Researcher: The target is a 3-hydroxyacyl-[acyl-carrier-protein] dehydratase from unclassified Armatimonadota, possibly just one domain: MTQVQEALAESGPRGELNIEQIKRILPHRIPFLLIDRIIEHEFGKRTVGLKNVTANEACLNGQVLDEPTMPHSLILESIAQTGGVLLLSLPENEGKVAFLAGMDNVKLGRPVKPGDQLVCEAIALKRKGNIGRMEGRASVNGEPVVEAAFLFALSDT

The starting design is a 90-residue minibinder: SRLSEEAIRIMREVAPHLGPPTRGDAEVLLDEAERAENPEEALEIMEFALEYLELIISIESKDGLLPHPETLKEKLKEAREIFEEMEREQ

Predicted starting complex, target first:
């Protein structure tokens, strides 16, 4: 049983994963790992992750301190990493890496600030060979703050 | 090949100005464009890399995260012009 399959076997009843289980699936590490936990994981179909935005985030460094915000580019990355969990949890993708190969229909909403919790949702659409397509969104208190469609390519390293 | 090397070089000058996760994404795309053996595939990956950099620079500029966004935008404009020249020669 692979490290990924061990993490999935230890998941909660809704497919919940903690940060250590996520690290077995994703190659990203702190401070580049931008999801705190998975709260829902429907194998091959849908994954929901959470990112708590704190006052001590590395991404706030160098901003005007009066009203720091989480960059929309990093919110896109949080969604993409949620999609990465969805893709890299599949047994057929064992030993592969996923990279972003396309992004469209990007919609940006209101600023996200310290104290906000991002709920990131990735929904698998179509897969053809080593190319996977997903819809993604992030929301705070149910209000969408970023939406995008993603195209991921898989590579054997 | 000479034009593609120049476009990639310019994009590699822009990528380090992004935050680490988006910088990593950009650098992976550029690596894949250089690795591609099929010229049509290489152009597709290069075009997405350019689109990605244009998008992220625009977002981060609007978010106030880039001290000198105009220099980076000008470099991407130069890379775009080279890419368009490559398409005309193909």
């Amino acid at each position: 049983m692979t490290q990924v399959q061990e993490a999935l076997a230890e998941s909660g009843p809704r497919g919940e994963l903690n940060i250590e289980q996520i690290k077995r699936i994703l190659p990203h590490r702190i401070p580049f790992l931008l999801i705190d936990r998975i709260i829902e994981h429907e194998f091959g179909k849908r994954t929901v992750g959470l990112k708590n935005v704190t006052a001590n985030e590395a991404c706030l460094n160098g901003q005007v301190l009066d009203e720091p915000t989480m960059p929309h580019s990093l919110i896109l990355e949080s969604i993409a990493q949620t999609g990465g969990v969805l893709l890299l949890s599949l047994p057929e993708n064992e030993g592969k890496v996923a990279f972003l190969a396309g992004m469209d229909n990007v919609k940006l909403g209101r600023p996200v600030k310290p104290g906000d919790q991002l709920v990131c949702e990735a929904i698998a659409l179509k897969r053809k060979g080593n190319i996977g397509r997903m819809e993604g969104r992030a929301s705070v208190n149910g209000e969408p703050v970023v939406e995008a469609a993603f195209l991921f390519a898989l590579s054997d390293t | 090949s000479r034009l593609s090397e120049e476009a990639i070089r310019i994009m590699r000058e822009v990528a380090p100005h992004l935050g680490p996760p988006t910088r990593g994404d950009a650098e992976v795309l550029l690596d894949e464009a250089e690795r591609a053996e099929n010229p049509e595939e290489a152009l597709e990956i290069m075009e997405f890399a350019l689109e990605y950099l244009e998008l992220i620079i625009s977002i981060e500029s609007k978010d106030g995260l880039l001290p000198h966004p105009e220099t980076l935008k000008e470099k991407l404009k130069e890379a775009r012009e080279i890419f368009e020249e490559m398409e005309r020669e193909q």

Where does it sit?

Modeller: Its second and third helices lie across the target's helical Ser73, Leu74 and Glu77, the strand running from Phe99 to Met103, and loop residues including Phe32 and Pro71. These structures and all effects on binding are computed, with nothing measured in the laboratory.

Researcher: What does Leu55Phe + Glu60Gly do, in the third helix?

Modeller: Computed binding goes down sharply. In the starting design, Leu55 rests against target Met103 and Glu60 hydrogen-bonds to target Ser73. Glycine cannot make that side-chain bond and may loosen the helix, but the variant has no reliable placement to inspect.

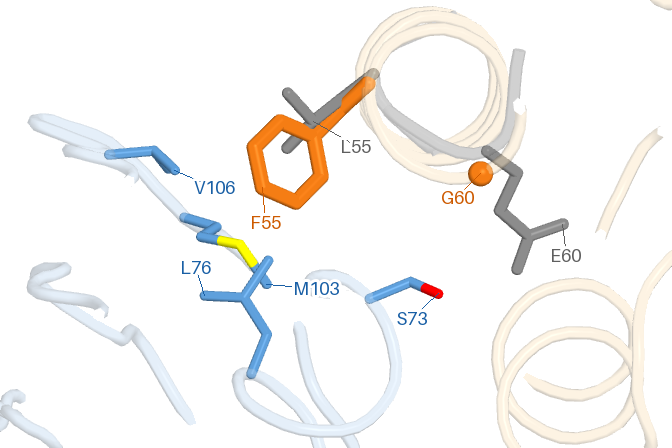
Leu55Phe + Glu60Gly overlaid on the earlier pose near Ser73 and Met103, with old side chains gray, new ones orange and target residues blue. In every panel, a dashed line is a polar contact in that particular model; the description keeps to bonds found in a majority of the models.

Researcher: And Leu55Ile + Glu60Arg?

Modeller: This is predicted to be very harmful, again leaving the binding position uncertain. Isoleucine stays hydrophobic, while arginine reverses the charge beside target Ser73. Either replacement could be responsible.

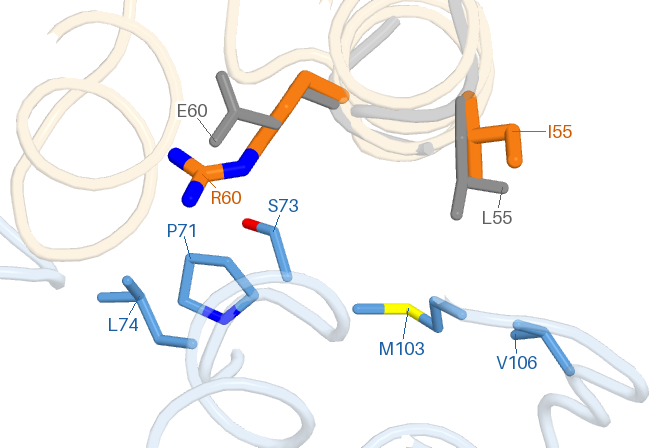
Leu55Ile + Glu60Arg overlaid on the earlier pose near target Ser73 and Met103.

Researcher: What about Asp25Arg + Leu55Lys, in the second and third helices?

Modeller: Predicted affinity rises, making this the best design so far. Asp25 puts a negative charge near target Glu77, whereas Arg25 forms a salt bridge with it and reaches target Leu100. Lys55 keeps leucine's packing against target Met103 and adds a hydrogen bond to its backbone. The binder shifts, with its Phe48 leaving target Leu100 and Gly102 and meeting Ala153. Turning repulsion into attraction probably helps, though both replacements may contribute.

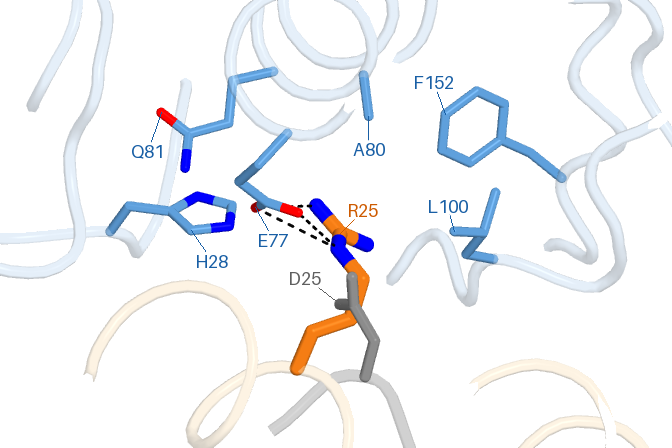
Asp25Arg beside target Glu77 and Leu100.

Researcher: From there, Glu32Pro + Phe48Gly, one in each of those helices?

Modeller: The variant underperforms badly in silico. Pro32 still meets target Phe99 and adds Ala153, but proline tends to disrupt helices. Gly48 only grazes the surface where the phenylalanine ring covered target Ala101 and Ala153. The binder moves, and despite fresh contacts elsewhere, its Leu29 leaves target Phe99 and its Lys55 loses the backbone bond.

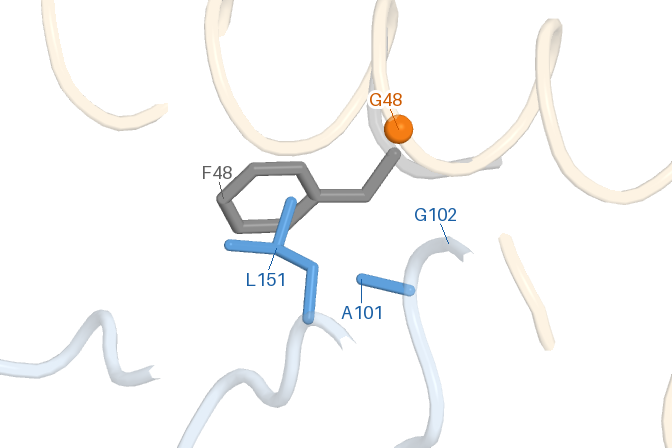
Phe48Gly near target Ala101, Gly102 and Leu151, with the old binder overlaid on the new pose.

Researcher: How does Lys55His + Glu60Val fare?

Modeller: It is predicted to impair binding severely, and no dependable complex emerges. The shorter histidine may not reach target Met103's backbone as lysine does, and valine has no polar group to offer target Ser73.

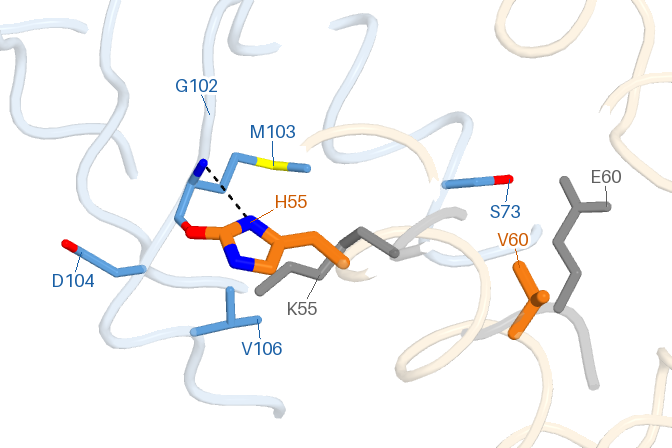
Lys55His + Glu60Val near target Ser73, Met103 and Asp104.

Researcher: What about Gly24His + Pro39Met, in the second and third helices?

Modeller: Computed binding goes up, and both replacements are kept. Gly24 hardly reaches target Phe32, while histidine lays a ring against it. Position 39 has no lasting target contact before or after. The added packing is a plausible cause, though an effect on the binder's own fold is also possible.

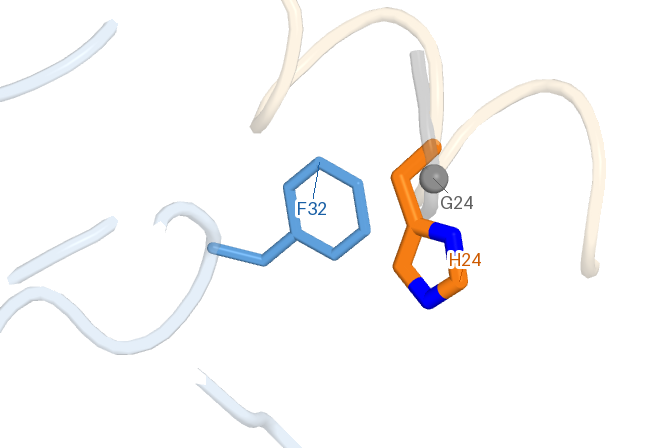
Gly24His beside target Phe32.

Researcher: And Arg25Met + Leu29Val, both in the second helix?

Modeller: Predicted affinity falls steeply, with no trustworthy arrangement of the two proteins. Uncharged methionine cannot replace arginine's salt bridge to target Glu77, and valine has less reach than the leucine resting on target Phe99. Both could matter.

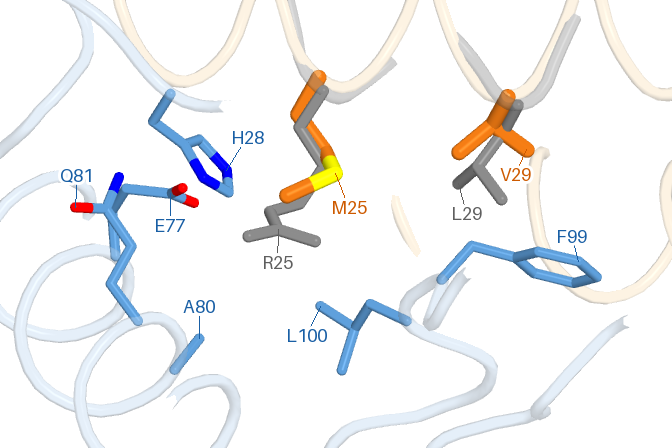
Arg25Met + Leu29Val overlaid on the earlier pose near target Glu77 and Phe99.

Researcher: What happens with Phe48Leu + Leu65Phe?

Modeller: The pair is predicted to be very harmful. Leu48 holds on to target Ala101 but loses Ala153. Phe65, in the loop after the third helix, touches target Gln63 and Pro71 just as leucine does. Binder Arg25 also packs less against target Glu77. These modest changes don't fully explain so large a drop.

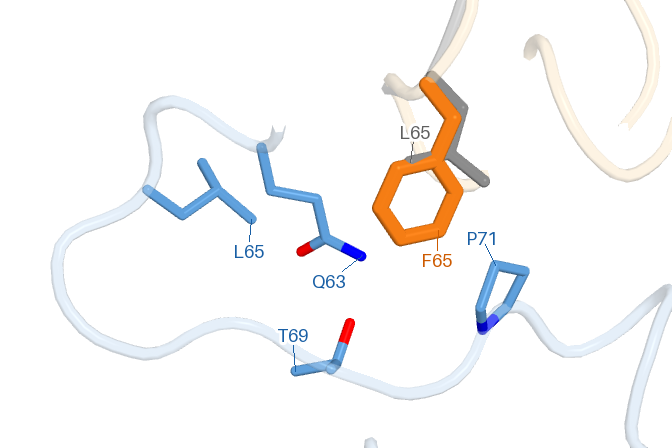
Leu65Phe beside target Gln63 and Pro71.

Researcher: What about Gly19Leu + Pro21Val, where a loop enters the second helix?

Modeller: This is predicted to improve binding and becomes the best design so far. Gly19 has no stable partner, but leucine settles against target Pro71 and Leu74. Val21 retains proline's contacts with target Phe32, Leu34 and Leu74 and also touches Glu77. Elsewhere, binder Arg25 gains a hydrogen bond to target His28 while packing less against Glu77, and binder Pro20 slips off target Phe32. Fuller coverage of this hydrophobic patch likely accounts for the gain.

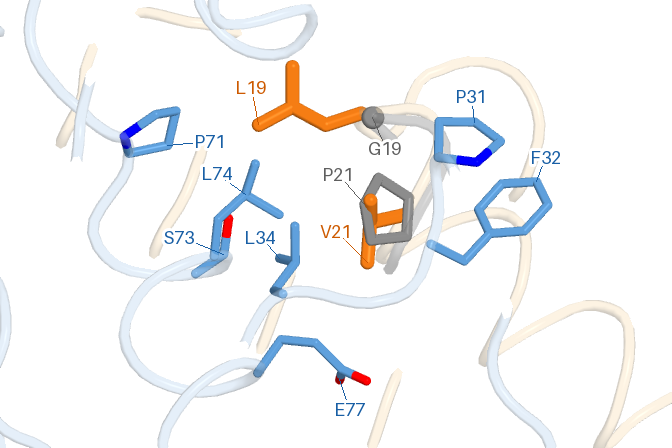
Gly19Leu + Pro21Val near target Phe32, Leu34, Pro71 and Leu74.

Researcher: And Pro20Val + Tyr52Val, in the second and third helices?

Modeller: Computed binding goes down. Val20 makes real contact with target Phe32, which proline merely brushes. But tyrosine spans target Leu100 and Met103, and Val52 reaches only Leu100. The bond from binder Arg25 to target His28 also disappears. Losing the large ring may outweigh the new packing.

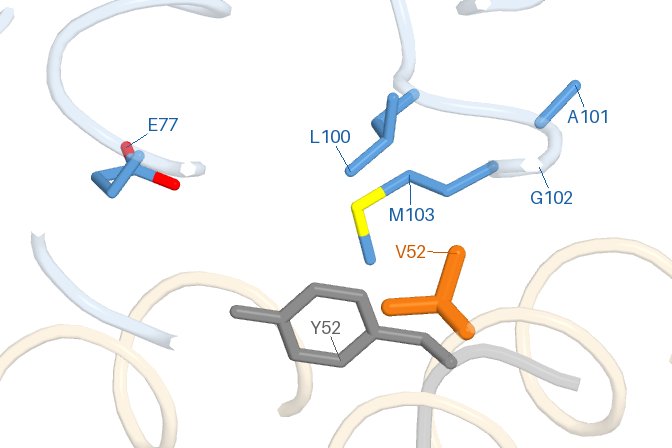
Tyr52Val near target Leu100 and Met103.

Researcher: How about Phe48Trp + Ile57Val, in the third helix?

Modeller: It outperforms the best design so far in silico and takes its place. Trp48 meets the same target residues as the phenylalanine it replaces: Phe99, Ala101 and Ala153. Neither residue at 57 engages the target consistently. Binder Val28 gains contact with target Phe99, while binder Arg25 loses its bond to target His28 and binder Ile56 leaves target Ser73. The broader ring may cover the small alanines better, though its effect isn't isolated.

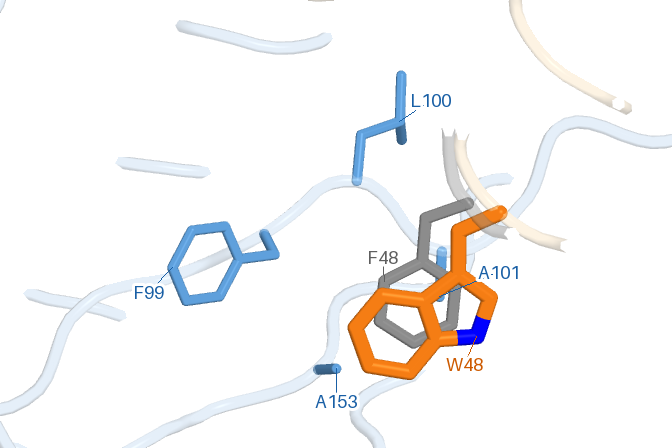
Phe48Trp over target Phe99, Ala101 and Ala153.

Researcher: Then Val21Ile + Trp48Phe?

Modeller: Predicted affinity falls. Ile21 touches the same target residues as valine, so its extra carbon finds no new partner. Phe48 keeps target Ala101 and Ala153 but loses Phe99, as does binder Val28. That fits a preference for tryptophan, although isoleucine may share the responsibility.

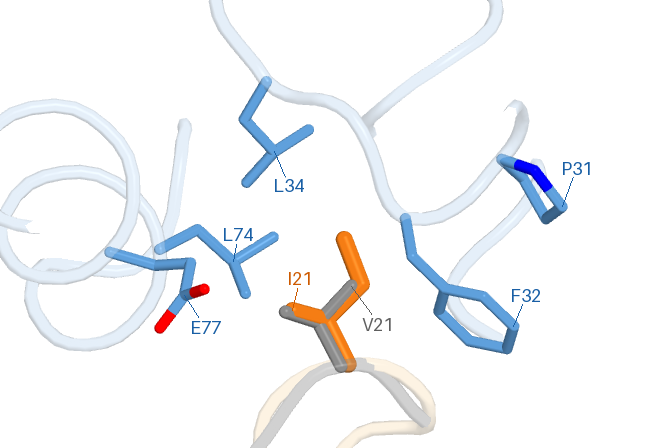
Val21Ile near target Phe32, Leu34, Leu74 and Glu77.

Researcher: What does Glu51Met + Glu60Lys do, in the third helix?

Modeller: Computed binding drops heavily, and the binder has no convincing position. Glu51 only skims target Ala101, whereas Glu60 hydrogen-bonds to target Ser73. Glycine, arginine, valine and now lysine at 60 all accompany this result. That suggests glutamate matters, although each comes with a second replacement.

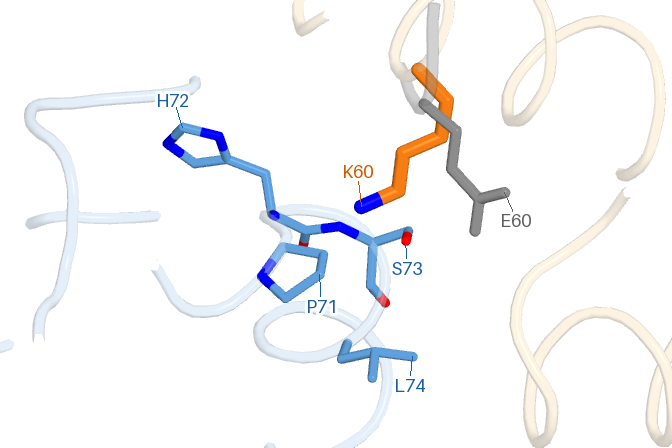
Glu60Lys overlaid on the earlier pose near target His72 and Ser73.

Researcher: And Leu29His + Asp63Tyr, in the second and third helices?

Modeller: This is predicted to impair binding greatly, with the complex left unresolved. Leu29 offers target Phe99 a nonpolar surface, and histidine is more polar. Asp63 hydrogen-bonds to both the backbone and side chain of target His72, an arrangement that bulky tyrosine is unlikely to reproduce.

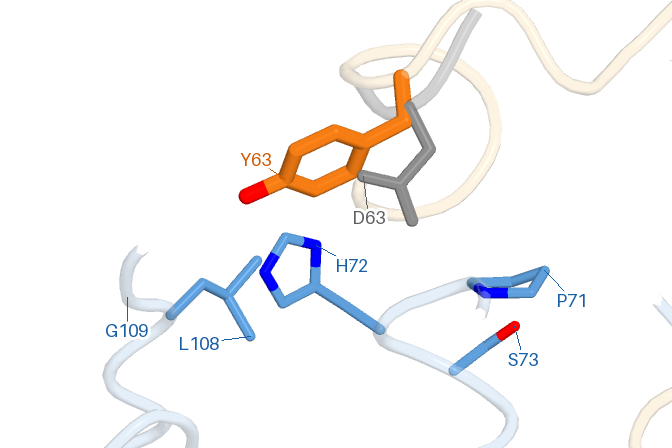
Asp63Tyr overlaid on the earlier pose near target His72 and Leu108.

Researcher: What about Leu19His + Glu32Gly?

Modeller: The pair is predicted to be harmless, scoring about level, so the best design so far stays. In the loop, His19 keeps target Leu74 and trades Pro71 for packing and a backbone hydrogen bond with target Cys59. In the second helix, Gly32 gives up most of glutamate's contact with target Phe99, while binder Arg25 packs against target Glu77 again. Gains and losses may cancel.

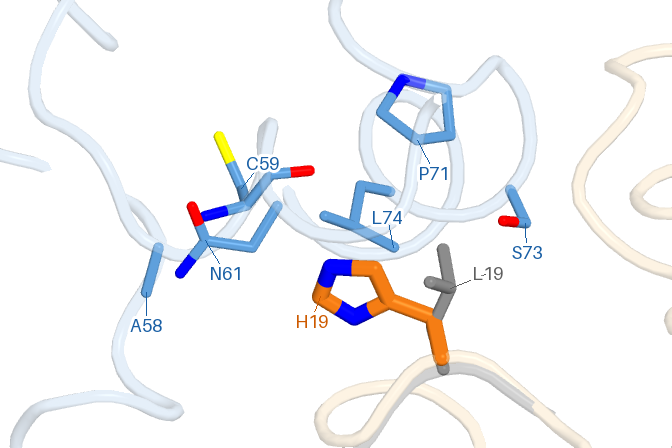
Leu19His near target Cys59, Pro71 and Leu74.

Researcher: Which design comes out best overall?

Modeller: The one carrying Gly19Leu + Pro21Val + Gly24His + Asp25Arg + Pro39Met + Phe48Trp + Leu55Lys + Ile57Val. Its predicted binding is far better than the starting design's, and its interface is modelled with confidence.

Its sequence is: SRLSEEAIRIMREVAPHLLPVTRHRAEVLLDEAERAENMEEALEIMEWALEYLEKIVSIESKDGLLPHPETLKEKLKEAREIFEEMEREQ

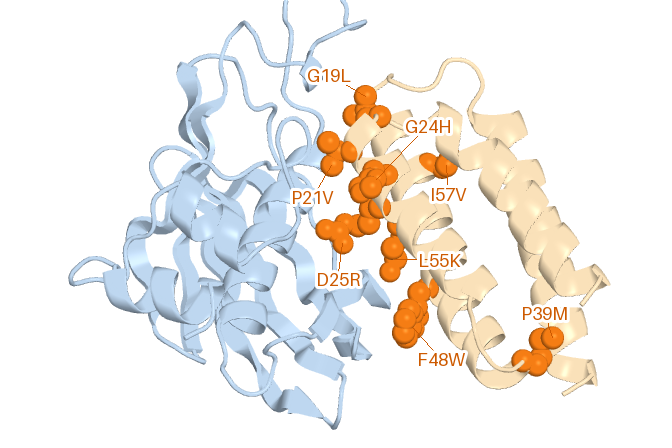
The final complex, with the target pale blue, the binder pale orange and side chains that differ from the start as orange spheres.

Researcher: So what does this target want from a binder?

Modeller: The predictions favor hydrophobic coverage held in place by polar contacts, though paired replacements leave individual contributions uncertain. Binder Leu19 and Val21 cover the patch around target Leu74, with histidine apparently tolerated at 19. Large aromatics suit binder positions 48 and 52, tryptophan over target Phe99, Ala101 and Ala153, and tyrosine over Leu100 and Met103. Binder Val28 and Leu29 add packing on target Phe99, and binder Ile59 lies against target His72, Ser73 and Leu108.

Positive side chains suit positions 25 and 55: in the final model, Arg25 pairs with target Glu77, and Lys55 with target Asp104 and the Met103 backbone. The predictions also favor keeping binder Glu60 and Asp63 as hydrogen-bond partners for target Ser73 and His72. They argue against replacing those acids, shrinking the aromatics at 48 and 52, or placing a negative charge beside target Glu77.